The target is a YiiX/YebB-like N1pC/P60 family cysteine hydrolase from Lutibacter.

Target sequence: MKDVKNGDLILRCGRSTESYAIHLADSNAEFTHIGIIKIENNIPYVIHAVPHKNNFIKKERLNEFLNPKKASKVAIYRTNFNSTILKNVVMQANTFFEKKYIFDNEYNLQTNTKLYCTELILKSFQNAGIHLNVQTKKIKYVIGNHAIIFPSEFTKKPHFKRVI

Starting minibinder sequence: MDSAKKLDKAVEKNPNKEEIEKAAKEFVKEAKKLRGGKPKTKKEALKKAKKIEKKLDFEFDDSPEGAISFLQSIEDMEKLLGLN

In silico complex, binder last:
Amino acid sequence: MKDVKNGDLILRCGRSTESYAIHLADSNAEFTHIGIIKIENNIPYVIHAVPHKNNFIKKERLNEFLNPKKASKVAIYRTNFNSTILKNVVMQANTFFEKKYIFDNEYNLQTNTKLYCTELILKSFQNAGIHLNVQTKKIKYVIGNHAIIFPSEFTKKPHFKRVI
Amino acid sequence: MDSAKKLDKAVEKNPNKEEIEKAAKEFVKEAKKLRGGKPKTKKEALKKAKKIEKKLDFEFDDSPEGAISFLQSIEDMEKLLGLN
Repeated sequence: MKDVKNGDLILRCGRSTESYAIHLADSNAEFTHIGIIKIENNIPYVIHAVPHKNNFIKKERLNEFLNPKKASKVAIYRTNFNSTILKNVVMQANTFFEKKYIFDNEYNLQTNTKLYCTELILKSFQNAGIHLNVQTKKIKYVIGNHAIIFPSEFTKKPHFKRVI
Repeated sequence: MDSAKKLDKAVEKNPNKEEIEKAAKEFVKEAKKLRGGKPKTKKEALKKAKKIEKKLDFEFDDSPEGAISFLQSIEDMEKLLGLN
């Protein structure tokens, strides 16, 4: 996958029960997880929120994110924002990693120190001054009637075009 | 073919929701039996998740946090499928 650029959104359909729960909750889901690409010294990294040891925001090499044991499908969506804006968006995402923000298992949009995969993306753009108009969906079958943002909210926006 | 592999295959083929729901119902029923009661601690969550992983051959992130997420997602699927 040689053509990724800084600020690309990368999506995967995960081989996990968390991913399968999203498939059941979002009837049109092609992808169940989202991250953002950061290019460092010509090496692509993915910054994303995923459950793992200590639940810190994860920054891993692209080939690890694309590991077939973790991902059954992948896509890259690219934005038409200029490179200066995207550099800032990516810096905001990297700050969540550097400050050891924690994955938000409760899907609470009001919590600024705990994030989930789509909230990470939304807040990175917001902190860069870009307001993406994404919609939340209420999951009436989950205790507490949580409102969450599905990855499909980003892939359907005209700002983002699938390039892989 | 066990229920975990059926679920993986159903999602991978990108089939209609009905096929995913059918495979998921089988998996959730088996996973809940193996889990037994809900875990009260991070260490208990890890033990229960490892039991499911071994018996159903379904991987999760090998950490207490991954185990909690794995077990919670099984409960989420159960509720979304209307099995309770």

All structures and binding effects here are computed rather than measured, and they may be mistaken.

## Step 1: Glu21 and Leu80

The starting design is our first template. We put lysine in place of Glu21, which grazes target Leu24, and asparagine in place of Leu80, which rests against target Leu24, Ala25 and Tyr141. The variant scores far below the template. No reliable complex emerges; a polar amide probably suits this hydrophobic patch poorly, though either substitution could be responsible.

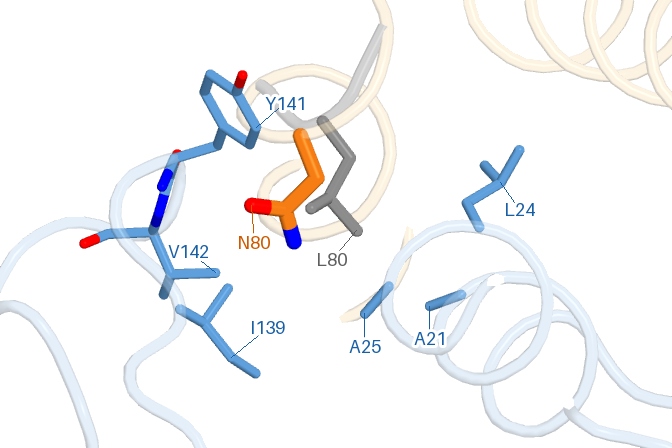
Asparagine (orange) in place of Leu80 (gray), overlaid on the template's pose near target Leu24, Ala25 and Tyr141 (blue). Only one of the repeated predictions is pictured each time, with dashes for its possible hydrogen bonds; a bond that most other predictions lack is treated as absent in the text.

## Step 2: Val11 and Asn14

Next come leucine in place of Val11, which meets target Tyr20 and His23, and glycine in place of Asn14, a loop residue brushing target Lys73. This is computed to be strongly unfavorable. The binder cannot be placed with confidence, so crowding by leucine and loosening by glycine remain guesses.

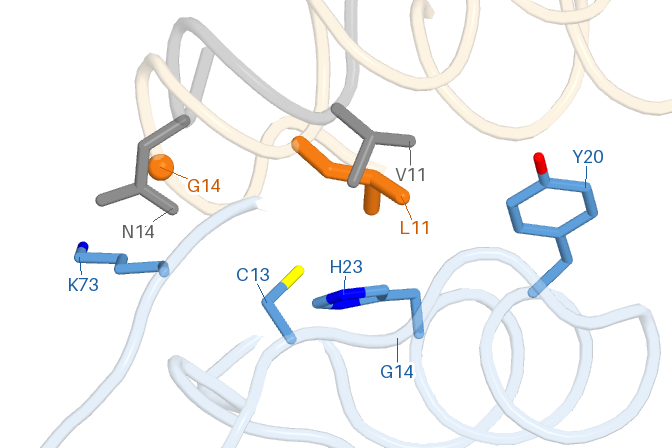
Leucine in place of Val11 and glycine in place of Asn14, with target Tyr20, His23 and Lys73.

## Step 3: Asp8 and Ser69

We try glutamine in place of Asp8, which hydrogen-bonds to target Tyr20, and aspartate in place of Ser69, which hydrogen-bonds to target Glu18 and touches target Pro51. The pair badly underperforms in silico. There is no trustworthy pose, but repulsion between the new aspartate and target Glu18 is plausible.

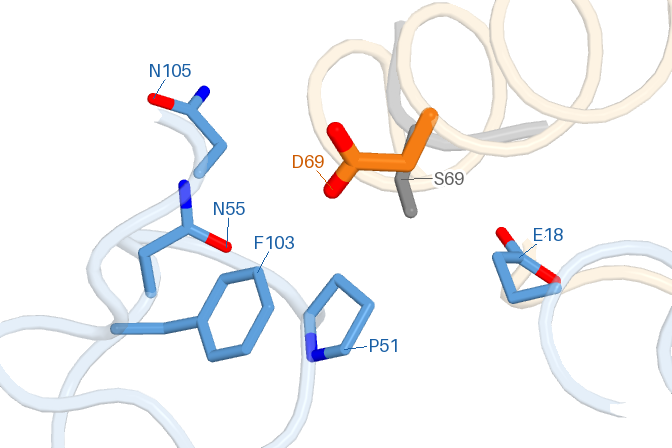
Aspartate in place of Ser69, with target Glu18 and Pro51.

## Step 4: Ser69

Now we put phenylalanine alone in place of Ser69, the helix 4 neighbor of target Glu18 and Pro51. This is expected to reduce affinity sharply. The binding mode becomes uncertain; the ring cannot replace serine's hydrogen bond and may be too bulky.

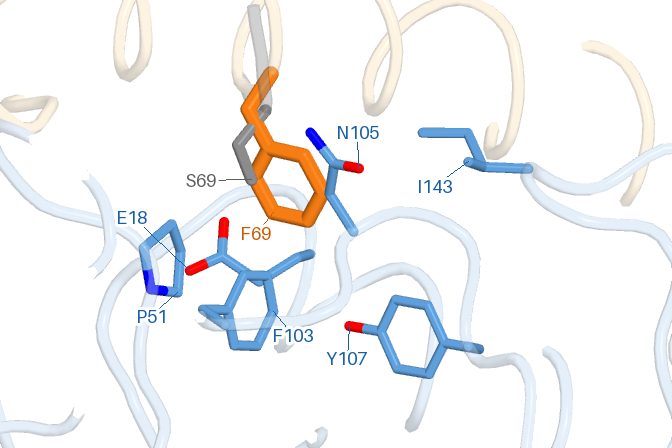
Phenylalanine in place of Ser69, with target Glu18, Pro51 and Phe103.

## Step 5: Asp61 and Leu80

Here we have glutamate in place of Asp61, a loop residue touching target His52, and isoleucine in place of Leu80, which lies against target Leu24, Ala25 and Tyr141. The variant scores above the template and replaces it. Glu61 still meets target His52, while Ile80 keeps target Leu24 and Ala25 and trades Tyr141 for Ile139. Isoleucine may fit this nonpolar surface better, although glutamate could also contribute.

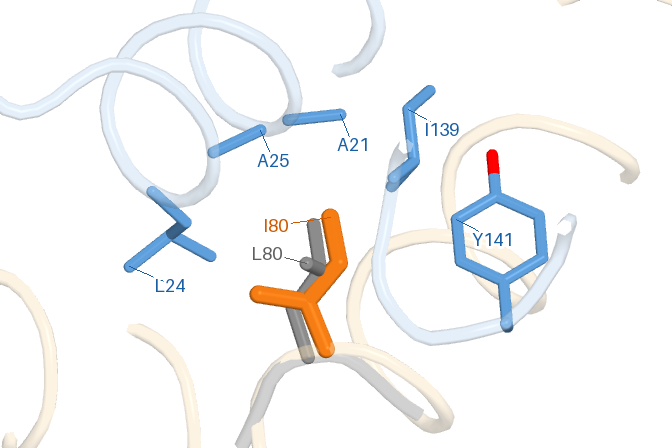
Isoleucine in place of Leu80, with target Leu24, Ala25 and Ile139.

## Step 6: Asp76

On helix 4, we put methionine in place of Asp76, which scarcely reaches target Ala21. The substitution is computed to be favorable and joins the template. Met76 settles against target Ala21 and Ile139, and binder Asp8 gains a salt bridge to target Arg15. A flexible hydrophobic chain likely suits those nonpolar neighbors better than a carboxylate, which is costly to take out of water.

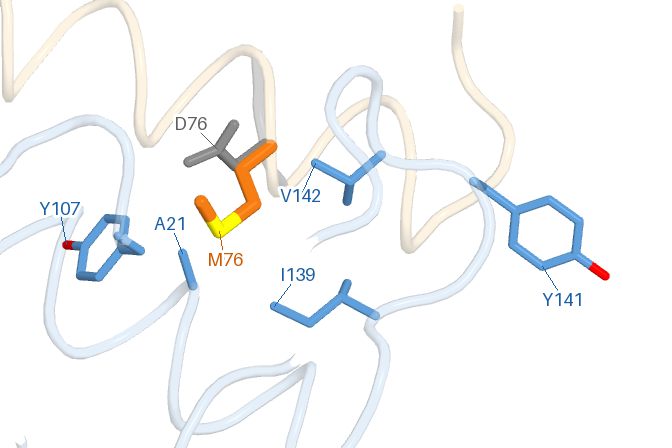
Methionine in place of Asp76, with target Ala21 and Ile139.

## Step 7: Val11 and Phe70

Consider glutamate in place of Val11, beside target Tyr20 and His23, with tyrosine in place of Phe70, which touches target Thr17 and hydrogen-bonds through its backbone to target Glu18. The pair scores about level, so the template stays. Tyr70 preserves those contacts. Glu11 touches target Cys13 and Tyr20 and hydrogen-bonds to target His23 and Ser72, but binder Asp8 loses its salt bridge. Gains and losses may cancel.

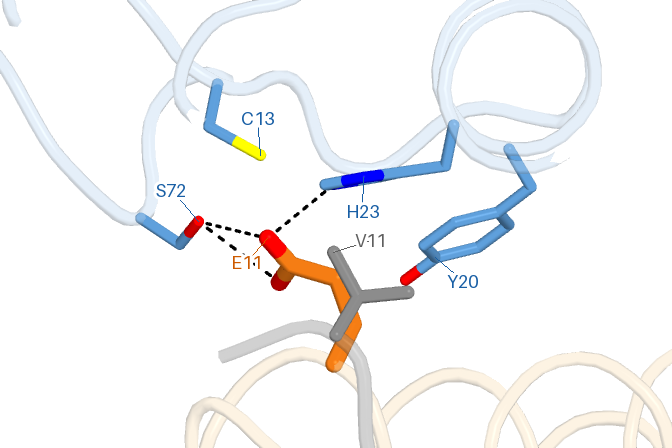
Glutamate in place of Val11, with target Cys13, Tyr20, His23 and Ser72.

## Step 8: Leu7

On helix 1, glutamine goes in place of Leu7, which leans on target Tyr20. This scores far below the template. Gln7 still reaches the ring, but contacts between binder helix 4 and target Thr17 and Glu18 thin out. A hydrophobic residue here may help seat the whole binder.

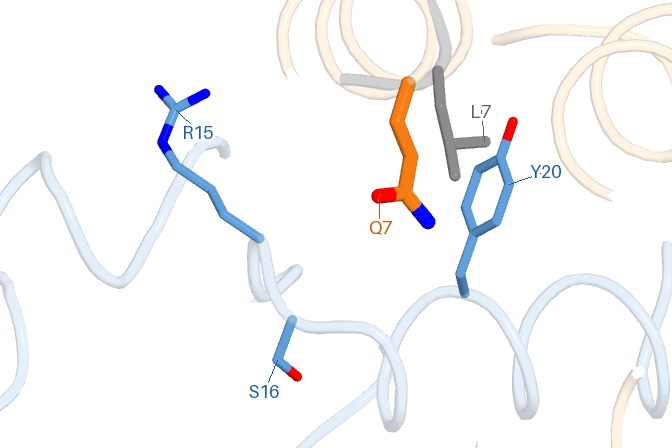
Glutamine in place of Leu7, with target Arg15, Ser16 and Tyr20.

## Step 9: Ser69 and Ser73

We put arginine in place of Ser69, which hydrogen-bonds to target Glu18, and asparagine in place of Ser73, which bonds to target Thr17 and the Glu18 backbone. The variant underperforms in silico. Asn73 keeps the bond to target Thr17 and Arg69 touches target Pro51, but neither bonds to Glu18. Larger side chains probably fit poorly here, even when arginine offers a complementary charge.

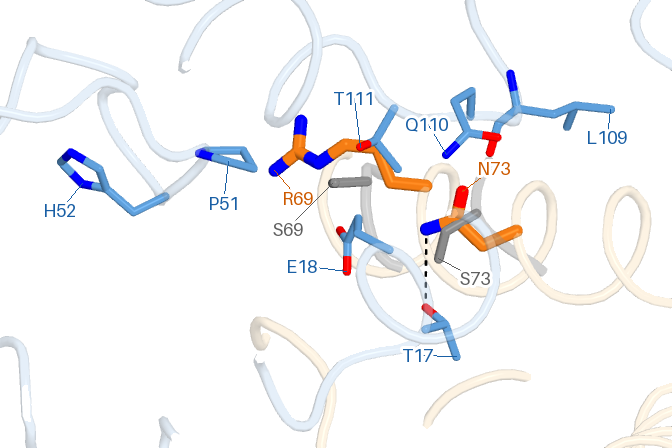
Arginine in place of Ser69 and asparagine in place of Ser73, with target Thr17, Glu18 and Pro51.

## Step 10: Glu65 and Leu81

Now take tryptophan in place of Glu65, which lies along target Lys53 to Asn55 and hydrogen-bonds to the Asn54 backbone, and lysine in place of Leu81, which contacts target Leu24. Together they are expected to reduce affinity greatly. Trp65 touches target Asn55 and Asn105 without that bond, and Lys81 finds no lasting partner. Either loss could matter.

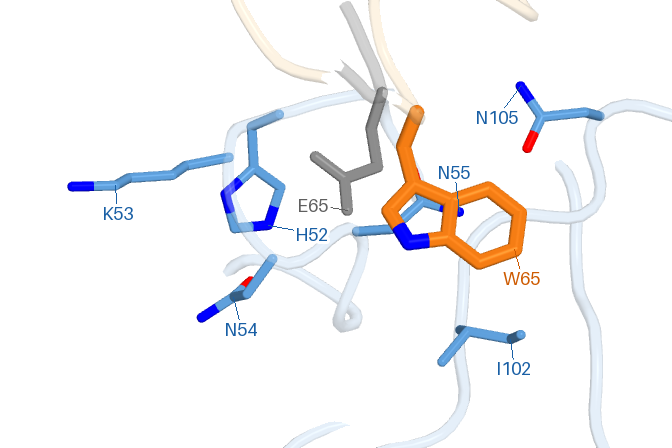
Tryptophan in place of Glu65, with target Asn54, Asn55 and Asn105.

## Step 11: Gln72

We try leucine in place of Gln72, which hydrogen-bonds to target Asn105. The change is computed to be roughly neutral and is not kept. Leu72 simply rests against the same asparagine, suggesting that the hydrogen bond is dispensable.

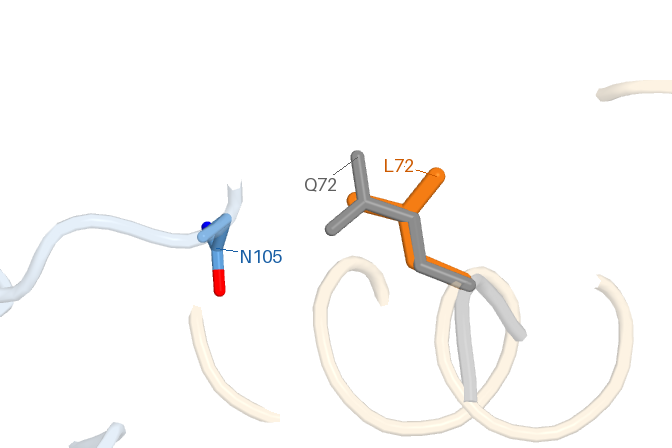
Leucine in place of Gln72, with target Asn105.

## Step 12: Leu7 and Gln72

Next are methionine in place of Leu7, against target Tyr20, and lysine in place of Gln72, the partner of target Asn105. Affinity is expected to change little, and the template stands. Met7 keeps the tyrosine contact, consistent with a need for hydrophobicity there. Lys72 forms a salt bridge with target Glu106, without evident net benefit.

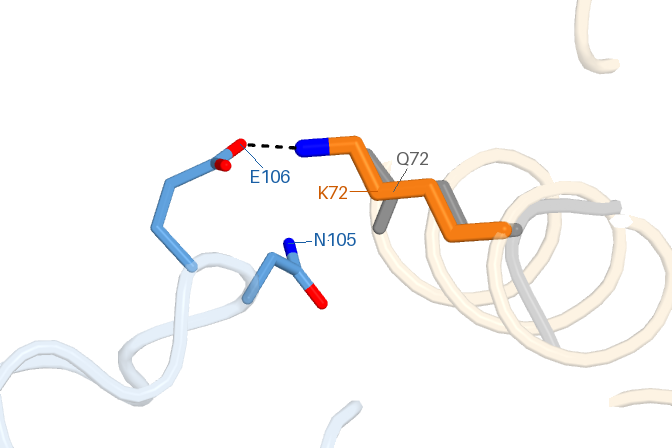
Lysine in place of Gln72, with target Asn105 and Glu106.

## Step 13: Glu12 and Ile20

We put alanine in place of Glu12, which forms a salt bridge with target Arg15 and touches target Ser72, and threonine in place of Ile20, which contacts target His23. The pair outperforms the template in silico, and we carry both forward. The Ala12 backbone hydrogen-bonds to target Lys73, binder Asn14 bonds to the backbone of target Asn28, and Thr20 only skims the surface. Smaller side chains may let this region settle differently, though we cannot separate their effects.

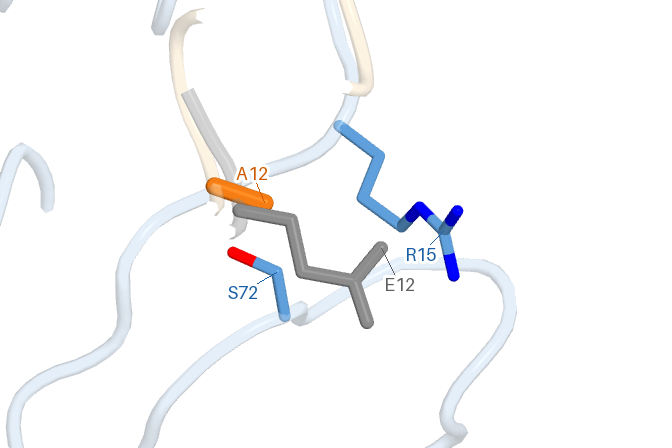
Alanine in place of Glu12, with target Arg15 and Ser72.

## Step 14: Met76 and Leu81

Here isoleucine goes in place of Met76, now resting on target Ala21, and arginine in place of Leu81, on target Leu24. This is computed to be very unfavorable. Ile76 retains its contact, but Arg81 leaves target Leu24 for Lys140. As in step 10, a charge at position 81 removes hydrophobic packing, a plausible cause that neither step isolates.

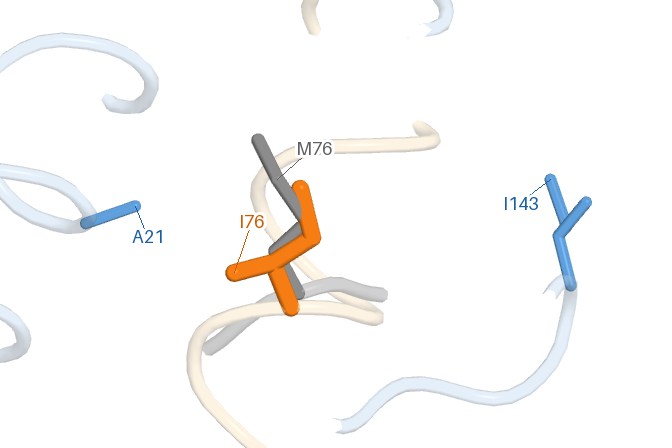
Isoleucine in place of Met76, with target Ala21 and Ile143.

## Step 15: Asp8 and Ser69

We combine alanine in place of Asp8, which engages target Arg15 and Tyr20, with aspartate in place of Ser69, the hydrogen-bond partner of target Glu18. The result scores below the template. Ala8 gives up the salt bridge and hydrogen bond, and Asp69 brings its negative charge close to target Glu18. Lost polar contacts and repulsion may both contribute.

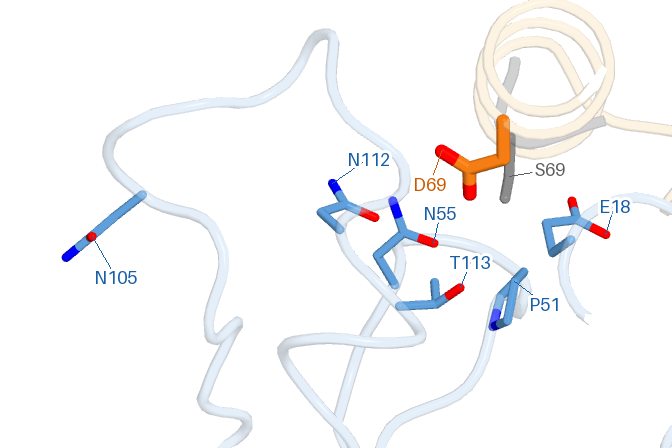
Aspartate in place of Ser69, with target Glu18, Pro51 and Asn55.

## Step 16: Glu21 and Ile80

We put isoleucine in place of Glu21, at the fringe of target Leu24, and leucine in place of Ile80, against target Leu24 and Ala25. This is expected to reduce affinity. Ile21 remains peripheral, while Leu80 keeps those neighbors and adds target Ile139. Binder Asn14 loses its bond to target Asn28, but other contacts appear, leaving no clear explanation.

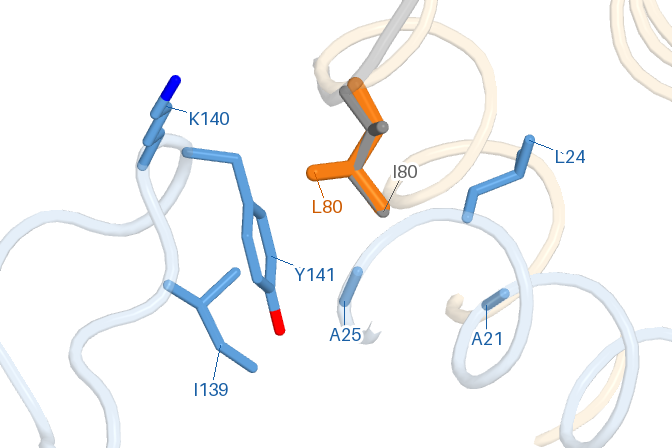
Leucine in place of Ile80, with target Leu24, Ala25 and Ile139.

## What the target wants

The best design comes from step 13 and scores far above the start, with a confidently predicted interface. It carries the new residues Ala12, Thr20, Glu61, Met76 and Ile80.

Its sequence: MDSAKKLDKAVAKNPNKEETEKAAKEFVKEAKKLRGGKPKTKKEALKKAKKIEKKLDFEFEDSPEGAISFLQSIEMMEKILGLN

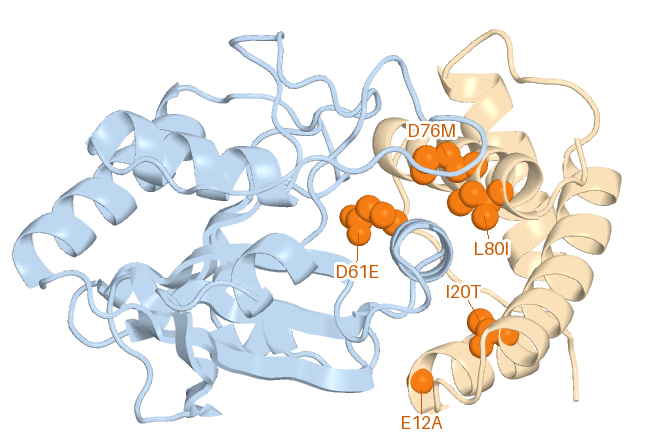
The whole complex, with the target pale blue, the binder pale orange and the substituted side chains as orange spheres.

The predictions favor a binder that covers the target helix running from Thr17 to Ala25 with hydrophobic side chains. Binder Met76, Met77, Ile80 and Leu81 cover target Ala21, Leu24 and Ala25, while binder Phe27, Phe58, Phe70 and Ile74 surround target Thr17. Isoleucine seems preferable to leucine at position 80, although it is never tested alone. Near target Tyr20, the predictions favor leucine or methionine at binder position 7, alongside Val11.

For polar contacts, they favor small hydrogen-bonding serines at binder positions 69 and 73, Asp8 facing target Arg15 and Tyr20, and Glu65 along the target's Asn54 loop. Binder position 72 is tolerant. They argue against bulk or negative charge at position 69 and glutamine at 7 and, less certainly because those substitutions come in pairs, against polar or charged residues at 80 and 81.